# Recognizing the cysteine site of a bacterial heavy metal-binding protein

A protein surface can mix several kinds of chemistry in a small space. At this site on a bacterial heavy metal-binding protein, cysteines and a histidine lie near glycine-containing loops, a tyrosine and a glutamate. A partner must accommodate sulfur, aromatic rings, backbone and charge together. The partner here is a helical minibinder of 93 residues. All structures and binding outcomes below are computed predictions, not measurements.

Target sequence: MITLNVVGMTCNHCVHSVTTALQAVAGVENVSVNLQDGRARVDGKADPQALVRAVEGEGYKAKVLESR

Starting binder: PSLKERKIEKVRQKLMKKFLPETRKELEKMKKEGKSREDVANYLDKMFDEMDEKFREELMGKMGVSEKEFEKAKAKLHRMMMKEIRKILEELQ

A model of the two together, with the target as the first chain:
């Protein structure tokens, strides 16, 4: 599981945009995005930097917090 | 880009010009009134829903754009609008 810190999500449309972008990355199996804590939790065997790039492509800042 | 994509981009710009000034005004008012983050999120969700309805009418209703093409066009509009909203919120901090 990879956890990203995502800065700039302000409403549910933001959450949807980030979720959709992460779901499109190769190797992603499940995505859970929480508006309240700014965290995106990603299951699967995706490249963490590809996940960061996907979120940044939507206009948010992203950083890998945890990768297991 | 195709003539269709140029028309879609003009509609996006039209909607940005329509919605962004009102959104800025409302966000400024909410900051002044001490509204919660939840209040701001609820307002923004409503604003996006209204903007999306008008965008759907223009693209699907008037231009005959398919559902799939509309969803792709909407994603770009959302990215454009979110970028501007983030700038506004940073200015208001």
């Amino acid at each position: 599981m990879i956890t990203l810190n995502v800065v700039g999500m302000t409403c549910n449309h933001c959450v949807h945009s980030v979720t959709t972008a992460l779901q499109a990355v190769a190797g992603v199996e499940n995505v859970s995005v929480n508006l309240q804590d700014g965290r995106a939790r990603v299951d699967g065997k995706a490249d963490p930097q590809a996940l960061v790039r996907a979120v940044e492509g939507e206009g948010y800042k992203a950083k890998v917090l945890e990768s297991r | 880009p195709s003539l269709k994509e140029r028309k879609i981009e003009k509609v996006r710009q039209k909607l940005m010009k329509k919605f962004l000034p009102e959104t800025r005004k409302e966000l400024e008012k909410m900051k002044k009134e001490g509204k919660s983050r939840e209040d701001v999120a609820n307002y923004l969700d409503k604003m996006f829903d209204e903007m999306d309805e008008k965008f759907r009418e223009e693209l699907m209703g008037k231009m005959g754009v398919s559902e799939k093409e509309f969803e792709k066009a909407k994603a770009k509009l959302h990215r454009m609008m979110m970028k501007e909203i983030r700038k506004i919120l940073e200015e208001l901090q």

Binder helix 2 lies against target C11, N12 and H13, while helix 3 faces target T10, H13, C14, E58 and G59. Each trial makes one or more replacements in the template, meaning the best binder so far, and is compared with it.

## Around target H13 and E58

For the H78N variant, we'd expect binding on par with the template's. Binder H78, on helix 3, rests against target H13, whereas the smaller asparagine keeps no lasting contact. Binder M82 also leaves H13, but binder D45 gains a hydrogen bond to it, which may offset the losses. The template keeps H78.

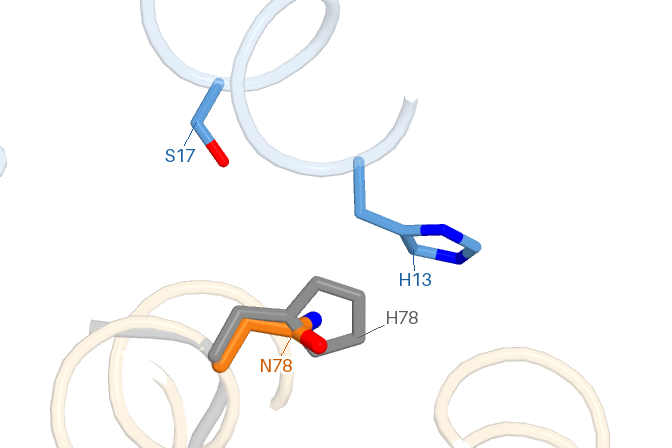
H78N near target H13 and S17, with the old side chain gray, the new one orange and target residues blue, as in all the close-ups. Here and below, any dashes link polar atoms that lie close in one sampled model; the text counts only contacts that most of the models share.

Introducing F48Q/R86A lowers the binder's predicted affinity. In the template, the ring of F48 on helix 2 covers target C11 and H13, and R86 on helix 3 hydrogen-bonds to the backbone of target G59. Glutamine lacks the ring and alanine cannot make that bond. The variant has no reliable modelled placement, and either replacement could be responsible.

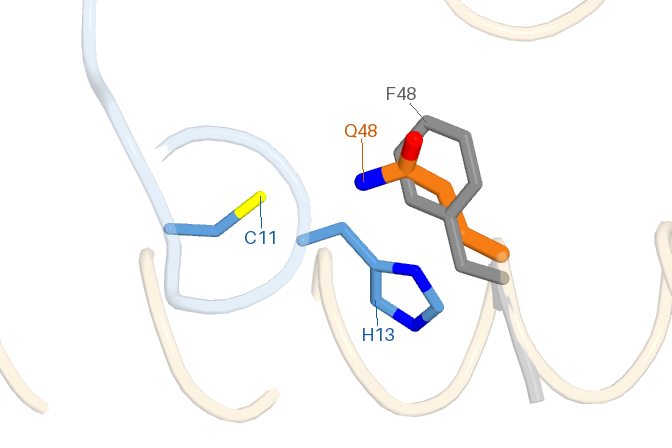
F48Q beside target C11 and H13.

Variant D45H behaves in the model as a severely compromised binder. D45, on helix 2, lies against target N12 and H13 and hydrogen-bonds to N12, including its backbone. A compact carboxylate is a good acceptor for such bonds, and a bulkier imidazole probably cannot reproduce the geometry, although the variant's position on the target is uncertain.

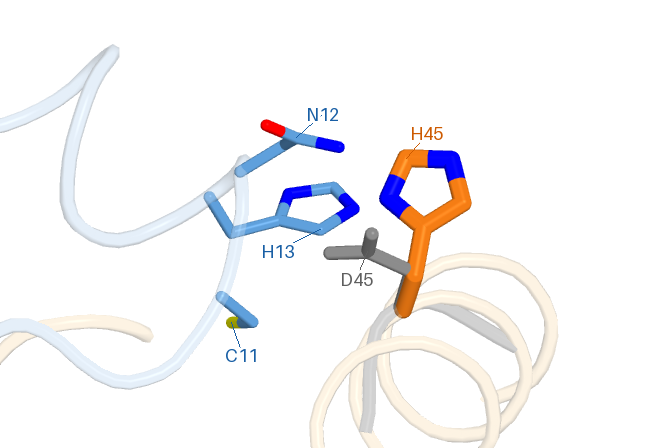
D45H, laid onto the template's pose, with target C11, N12 and H13.

The R79N variant is predicted to bind the target less tightly than the template does. R79 extends from helix 3 to lie against target E58 and form a salt bridge with it. Asparagine is short and neutral, so loss of the charge pair is a likely cause, though the model settles on no dependable arrangement.

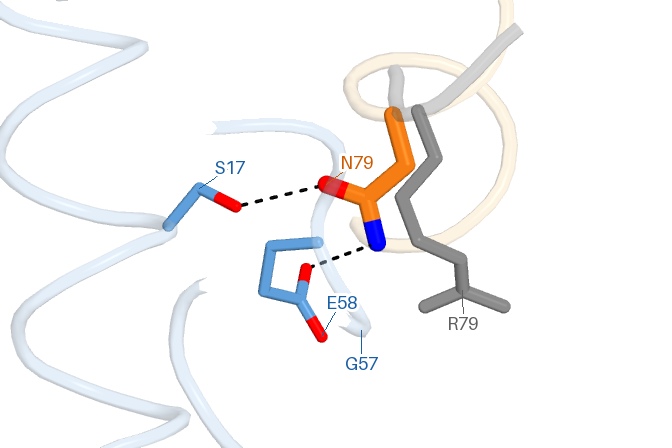
R79N with target S17, G57 and E58.

## The glycine loops and the face of the cysteines

The R86W variant probably binds far more strongly. Where binder R86 hydrogen-bonds to the backbone of target G59, tryptophan bonds to the backbone of target G8 and lies across G8, G59 and Y60. Glycines leave the backbone open to a flat ring, and the indole NH supplies a donor, so tryptophan appears to cover this patch while still meeting its polar needs. Binder M82 loses contact with target H13, and binder L89 with target T10, evidently at a tolerable cost. This variant becomes the template.

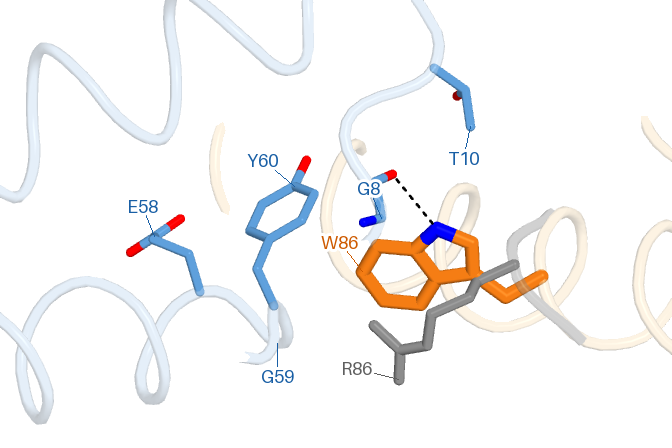
R86W with target G8, T10, E58, G59 and Y60.

The predicted outcome for F48Y/M82N, relative to the new template, is a large loss. Binder Y48 still covers target C11 and H13. On helix 3, M82 gives up its contact with target C14, and the asparagine instead hydrogen-bonds to target S17 and Y60. Binder W86 picks up target V7 and K61 but loses its bond to the G8 backbone. The new hydrogen bonds may be poor compensation for nonpolar cover on a cysteine, but the added hydroxyl at 48 could also contribute.

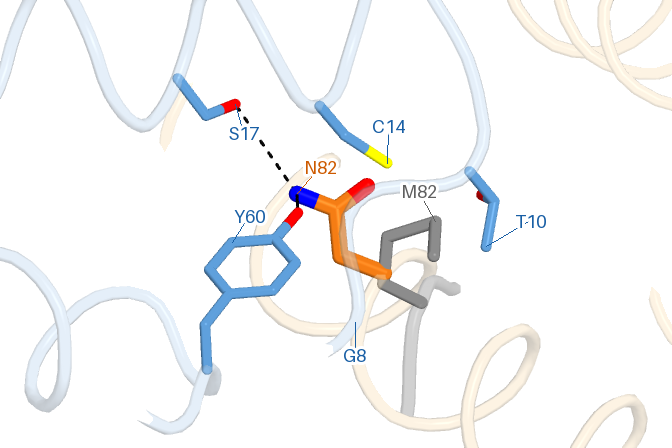
M82N with target G8, T10, C14, S17 and Y60.

For the F48T/R79T variant, we'd expect much weaker binding than the template's. Threonine offers neither the broad ring that F48 sets against target C11 and H13 nor the charge that R79 brings to target E58. No trustworthy complex emerges, and the two effects cannot be separated.

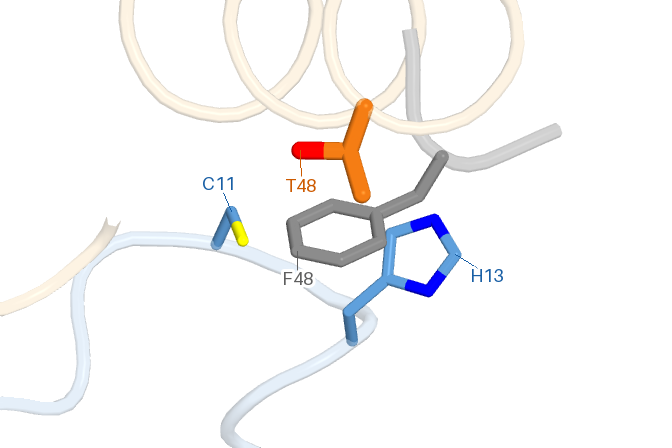
F48T beside target C11 and H13.

Introducing F48W/M82A sharply lowers the computed affinity. The pair enlarges the ring facing target C11 and H13 while cutting back the side chain that meets target C14. Added bulk at one position need not fill the space left at another, but the modelled placement is too uncertain to show what happens.

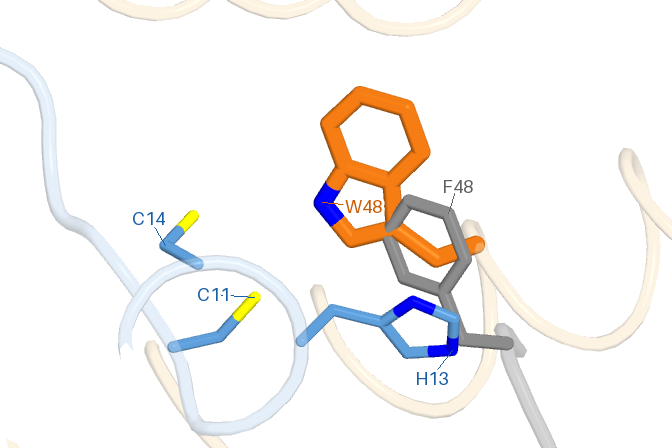
F48W with target C11, H13 and C14.

## Helix 1, behind the contact surface

Variant F19Y is modelled as a much poorer binder. Position 19 is on helix 1, and neither side chain has a persistent contact with the target, so the contacts do not explain the result. The hydroxyl might disturb the binder's own packing.

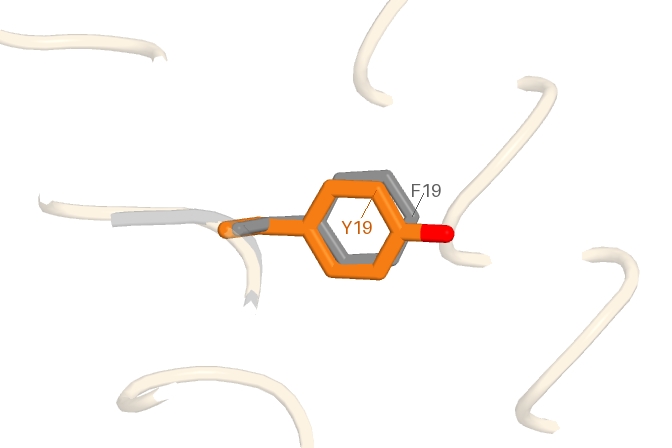
F19Y, with no target residue close enough to be drawn.

## Along helices 2 and 3

The complex with the A41S/W86N variant is predicted to be much less tight than the template's. Binder A41, on helix 2, touches target C11, and serine adds only a hydroxyl. Asparagine at 86 can still donate a hydrogen bond but lacks the surface to span target G8, G59 and Y60. That is a plausible cause, although the replacements come together and the binding geometry is unresolved.

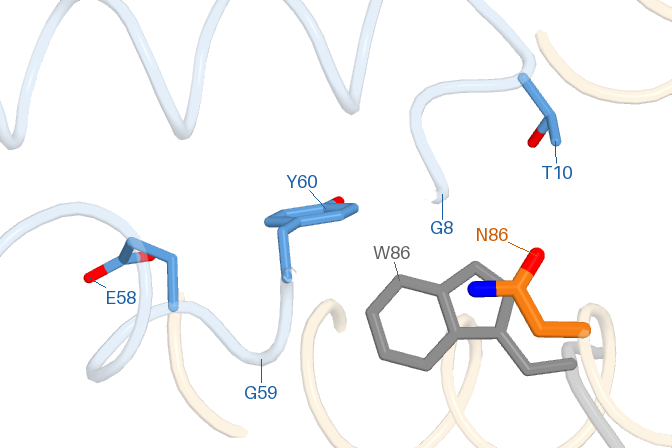
W86N with target G8, T10, E58, G59 and Y60.

The E53R/W86R variant probably binds much less strongly. Position 53, on helix 2, stays clear of the target with either charge. Arginine at 86 touches target G8 and restores the bond to the G59 backbone, but gives up the G8 bond and the packing on G59 and Y60. Binder L89 regains target T10, while binder D45 loses a bond to the backbone of target H13. The result agrees with the earlier preference for tryptophan, though the charge reversal at 53 may add to it.

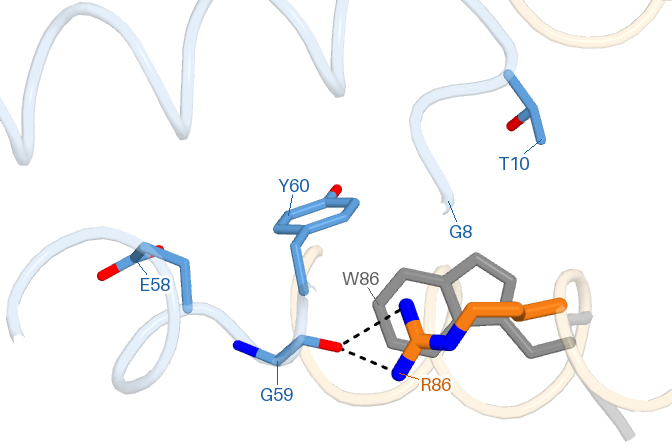
W86R with target G8, T10, E58, G59 and Y60.

For R79Y, the computed outcome against the template is a heavy loss. Tyrosine is large and can hydrogen-bond, but it cannot form arginine's salt bridge with target E58. The model cannot place this variant with assurance. Taken with R79N, the result suggests that the position needs positive charge as well as reach.

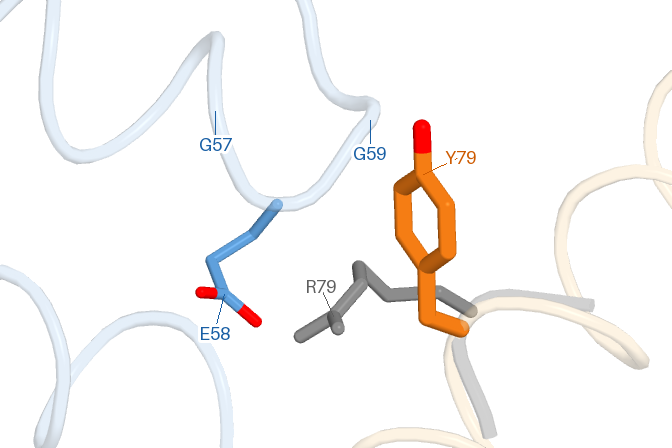
R79Y with target G57, E58 and G59.

For the D49T variant, we'd expect binding far weaker than the template's. D49, a turn along helix 2 from D45, hydrogen-bonds to target H13. Threonine's hydroxyl is neutral and sits closer to the backbone, so it may be unable to take over from the carboxylate. No clear binding mode is available to confirm this.

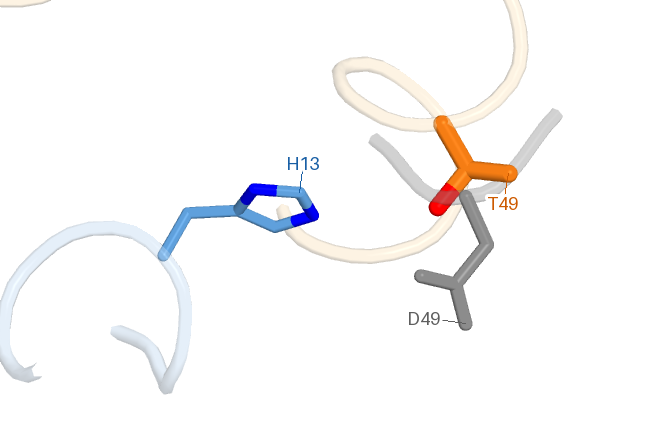
D49T beside target H13.

Introducing A41S/D52N greatly raises the predicted affinity. Both positions are on helix 2, and their own contacts hardly change: serine touches target C11 as alanine does, and residue 52 only grazes target H13 in either form. The differences appear elsewhere. Binder L44 now meets target T10, and binder H78 packs against target C14 and hydrogen-bonds to Y60, while binder D45 loses its bond to the H13 backbone.

A small shift in how the helices sit could explain this, perhaps helped by removing a negative charge near binder D45 and D49. Neither replacement is tried alone, so the credit belongs to the pair. Both join W86 in the template.

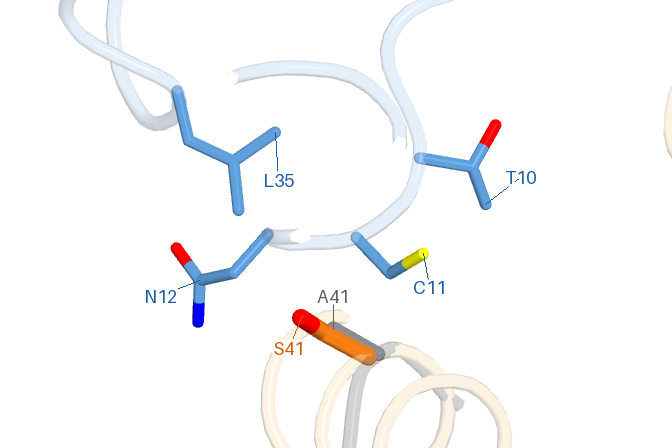
A41S with target T10, C11, N12 and L35.

## From target E58 across to C11 and H13

Variant R79N, made in this newer template, behaves in the model as a compromised binder. The asparagine only brushes target S17, G57 and E58, and the salt bridge is gone. The same replacement is now unfavorable in two backgrounds, which supports a role for the long, charged side chain.

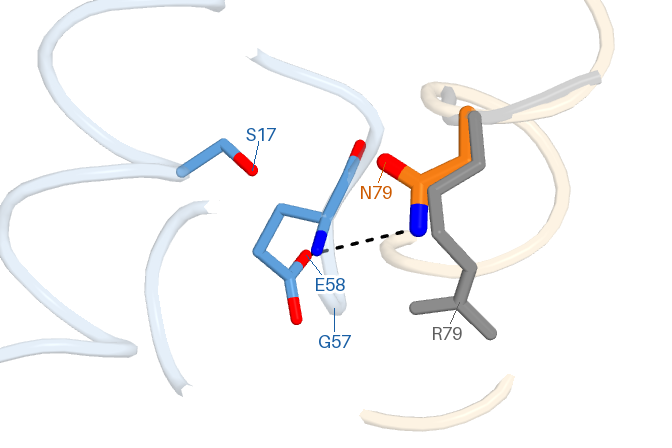
R79N in the newer template, with target S17, G57 and E58.

The F48M/L89F variant is expected to form a far looser complex than the template. Methionine at 48 keeps contact with target H13 but not C11. On helix 3, phenylalanine at 89 packs against target T10, which leucine only skims, yet binder L44 loses its own contact with T10. Binder D45 recovers its bond to the H13 backbone. Uncovering C11 may matter, but the trial cannot distinguish this from the effect of more bulk at 89.

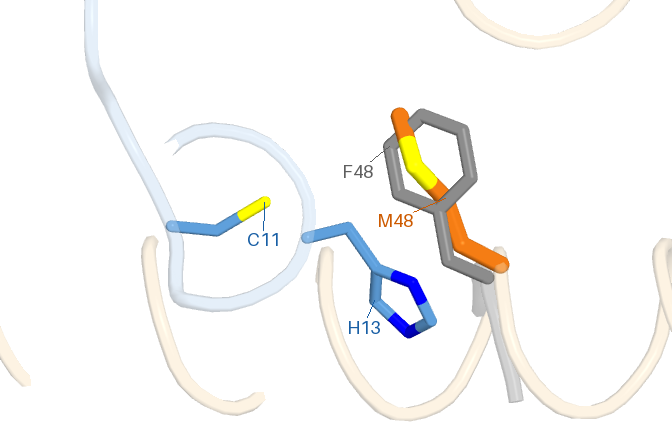
F48M beside target C11 and H13.

The F48W variant probably binds much less strongly. With no accompanying replacement, this trial isolates position 48. Tryptophan touches target H13 but loses C11, and the changes spread to helix 3: binder H78 loses its hydrogen bond to target Y60, R79 its salt bridge with E58, and W86 its bond to the G8 backbone. New contacts, including binder D45 with target C11 and binder W86 with target V7, do not make up the difference. The larger ring seems to push the interface out of alignment.

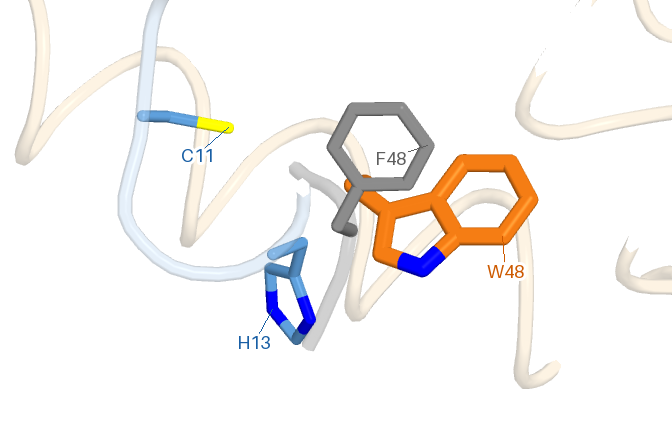
F48W alone, beside target C11 and H13.

The modelled outcome for S41Q/L89V, compared with the template, is a large loss. The longer glutamine at 41 contacts target L35 instead of C11, and valine at 89 falls short of target T10. Binder M82 gains a contact with T10 as binder L44 loses one. Position 41 may have room only for a small side chain against C11, though the shortening at 89 could share the blame.

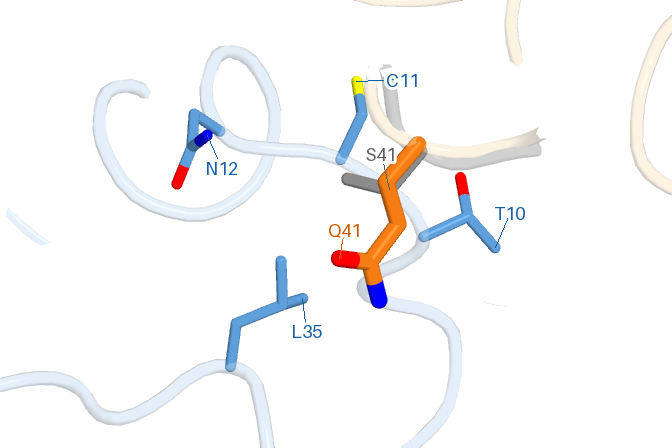
S41Q with target T10, C11, N12 and L35.

For the D49G variant, we'd expect binding to fall well below the template's. Glycine removes the side chain that hydrogen-bonds to target H13 and may also loosen helix 2. Its complex is poorly defined. Since threonine, too, brings a large predicted loss here, the missing carboxylate is the simplest shared explanation.

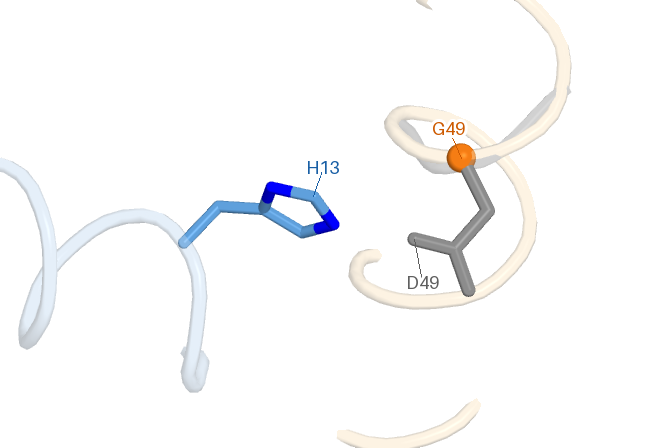
D49G beside target H13.

## What the site asks of a binder

The best design carries A41S/D52N/R86W. It is predicted to bind far more strongly than the starting binder, and its interface is modelled with confidence.

Final binder: PSLKERKIEKVRQKLMKKFLPETRKELEKMKKEGKSREDVSNYLDKMFDEMNEKFREELMGKMGVSEKEFEKAKAKLHRMMMKEIWKILEELQ

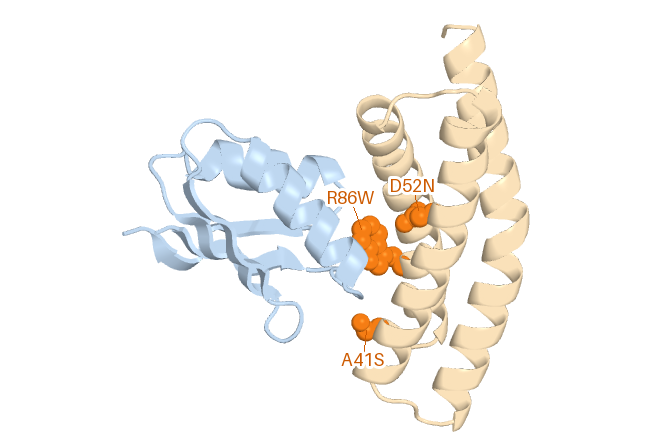
The whole final complex, with the target pale blue, the binder pale orange and the side chains that differ from the start as orange spheres.

On helix 2, the predictions favor aspartates at 45 and 49 to hydrogen-bond with target N12 and H13, and phenylalanine at 48 to cover both C11 and H13. A small residue at 41 sits against C11, with L44 alongside on T10 and C11. Serine at 41 and asparagine at 52 are supported only as a pair.

On helix 3, they favor tryptophan at 86, lying across target G8, G59 and Y60 with a hydrogen bond to the G8 backbone, and arginine at 79 to pair with E58. Methionine at 82 covers C14, although it is never replaced alone. H78 appears dispensable in the starting binder, but is not tested again after it gains contacts with target C14 and Y60.

The predictions argue against giving up either aspartate, neutralizing position 79, enlarging the ring at 48 or returning to arginine at 86. Every other variant altered at 48 also fares worse, though always alongside a second replacement. Even a hydroxyl added at 19, away from the target, is unfavorable. Overall, the modelled site prefers closely fitted rings over its exposed backbone and the C11 and H13 patch, with charged groups placed to meet the polar residues nearby.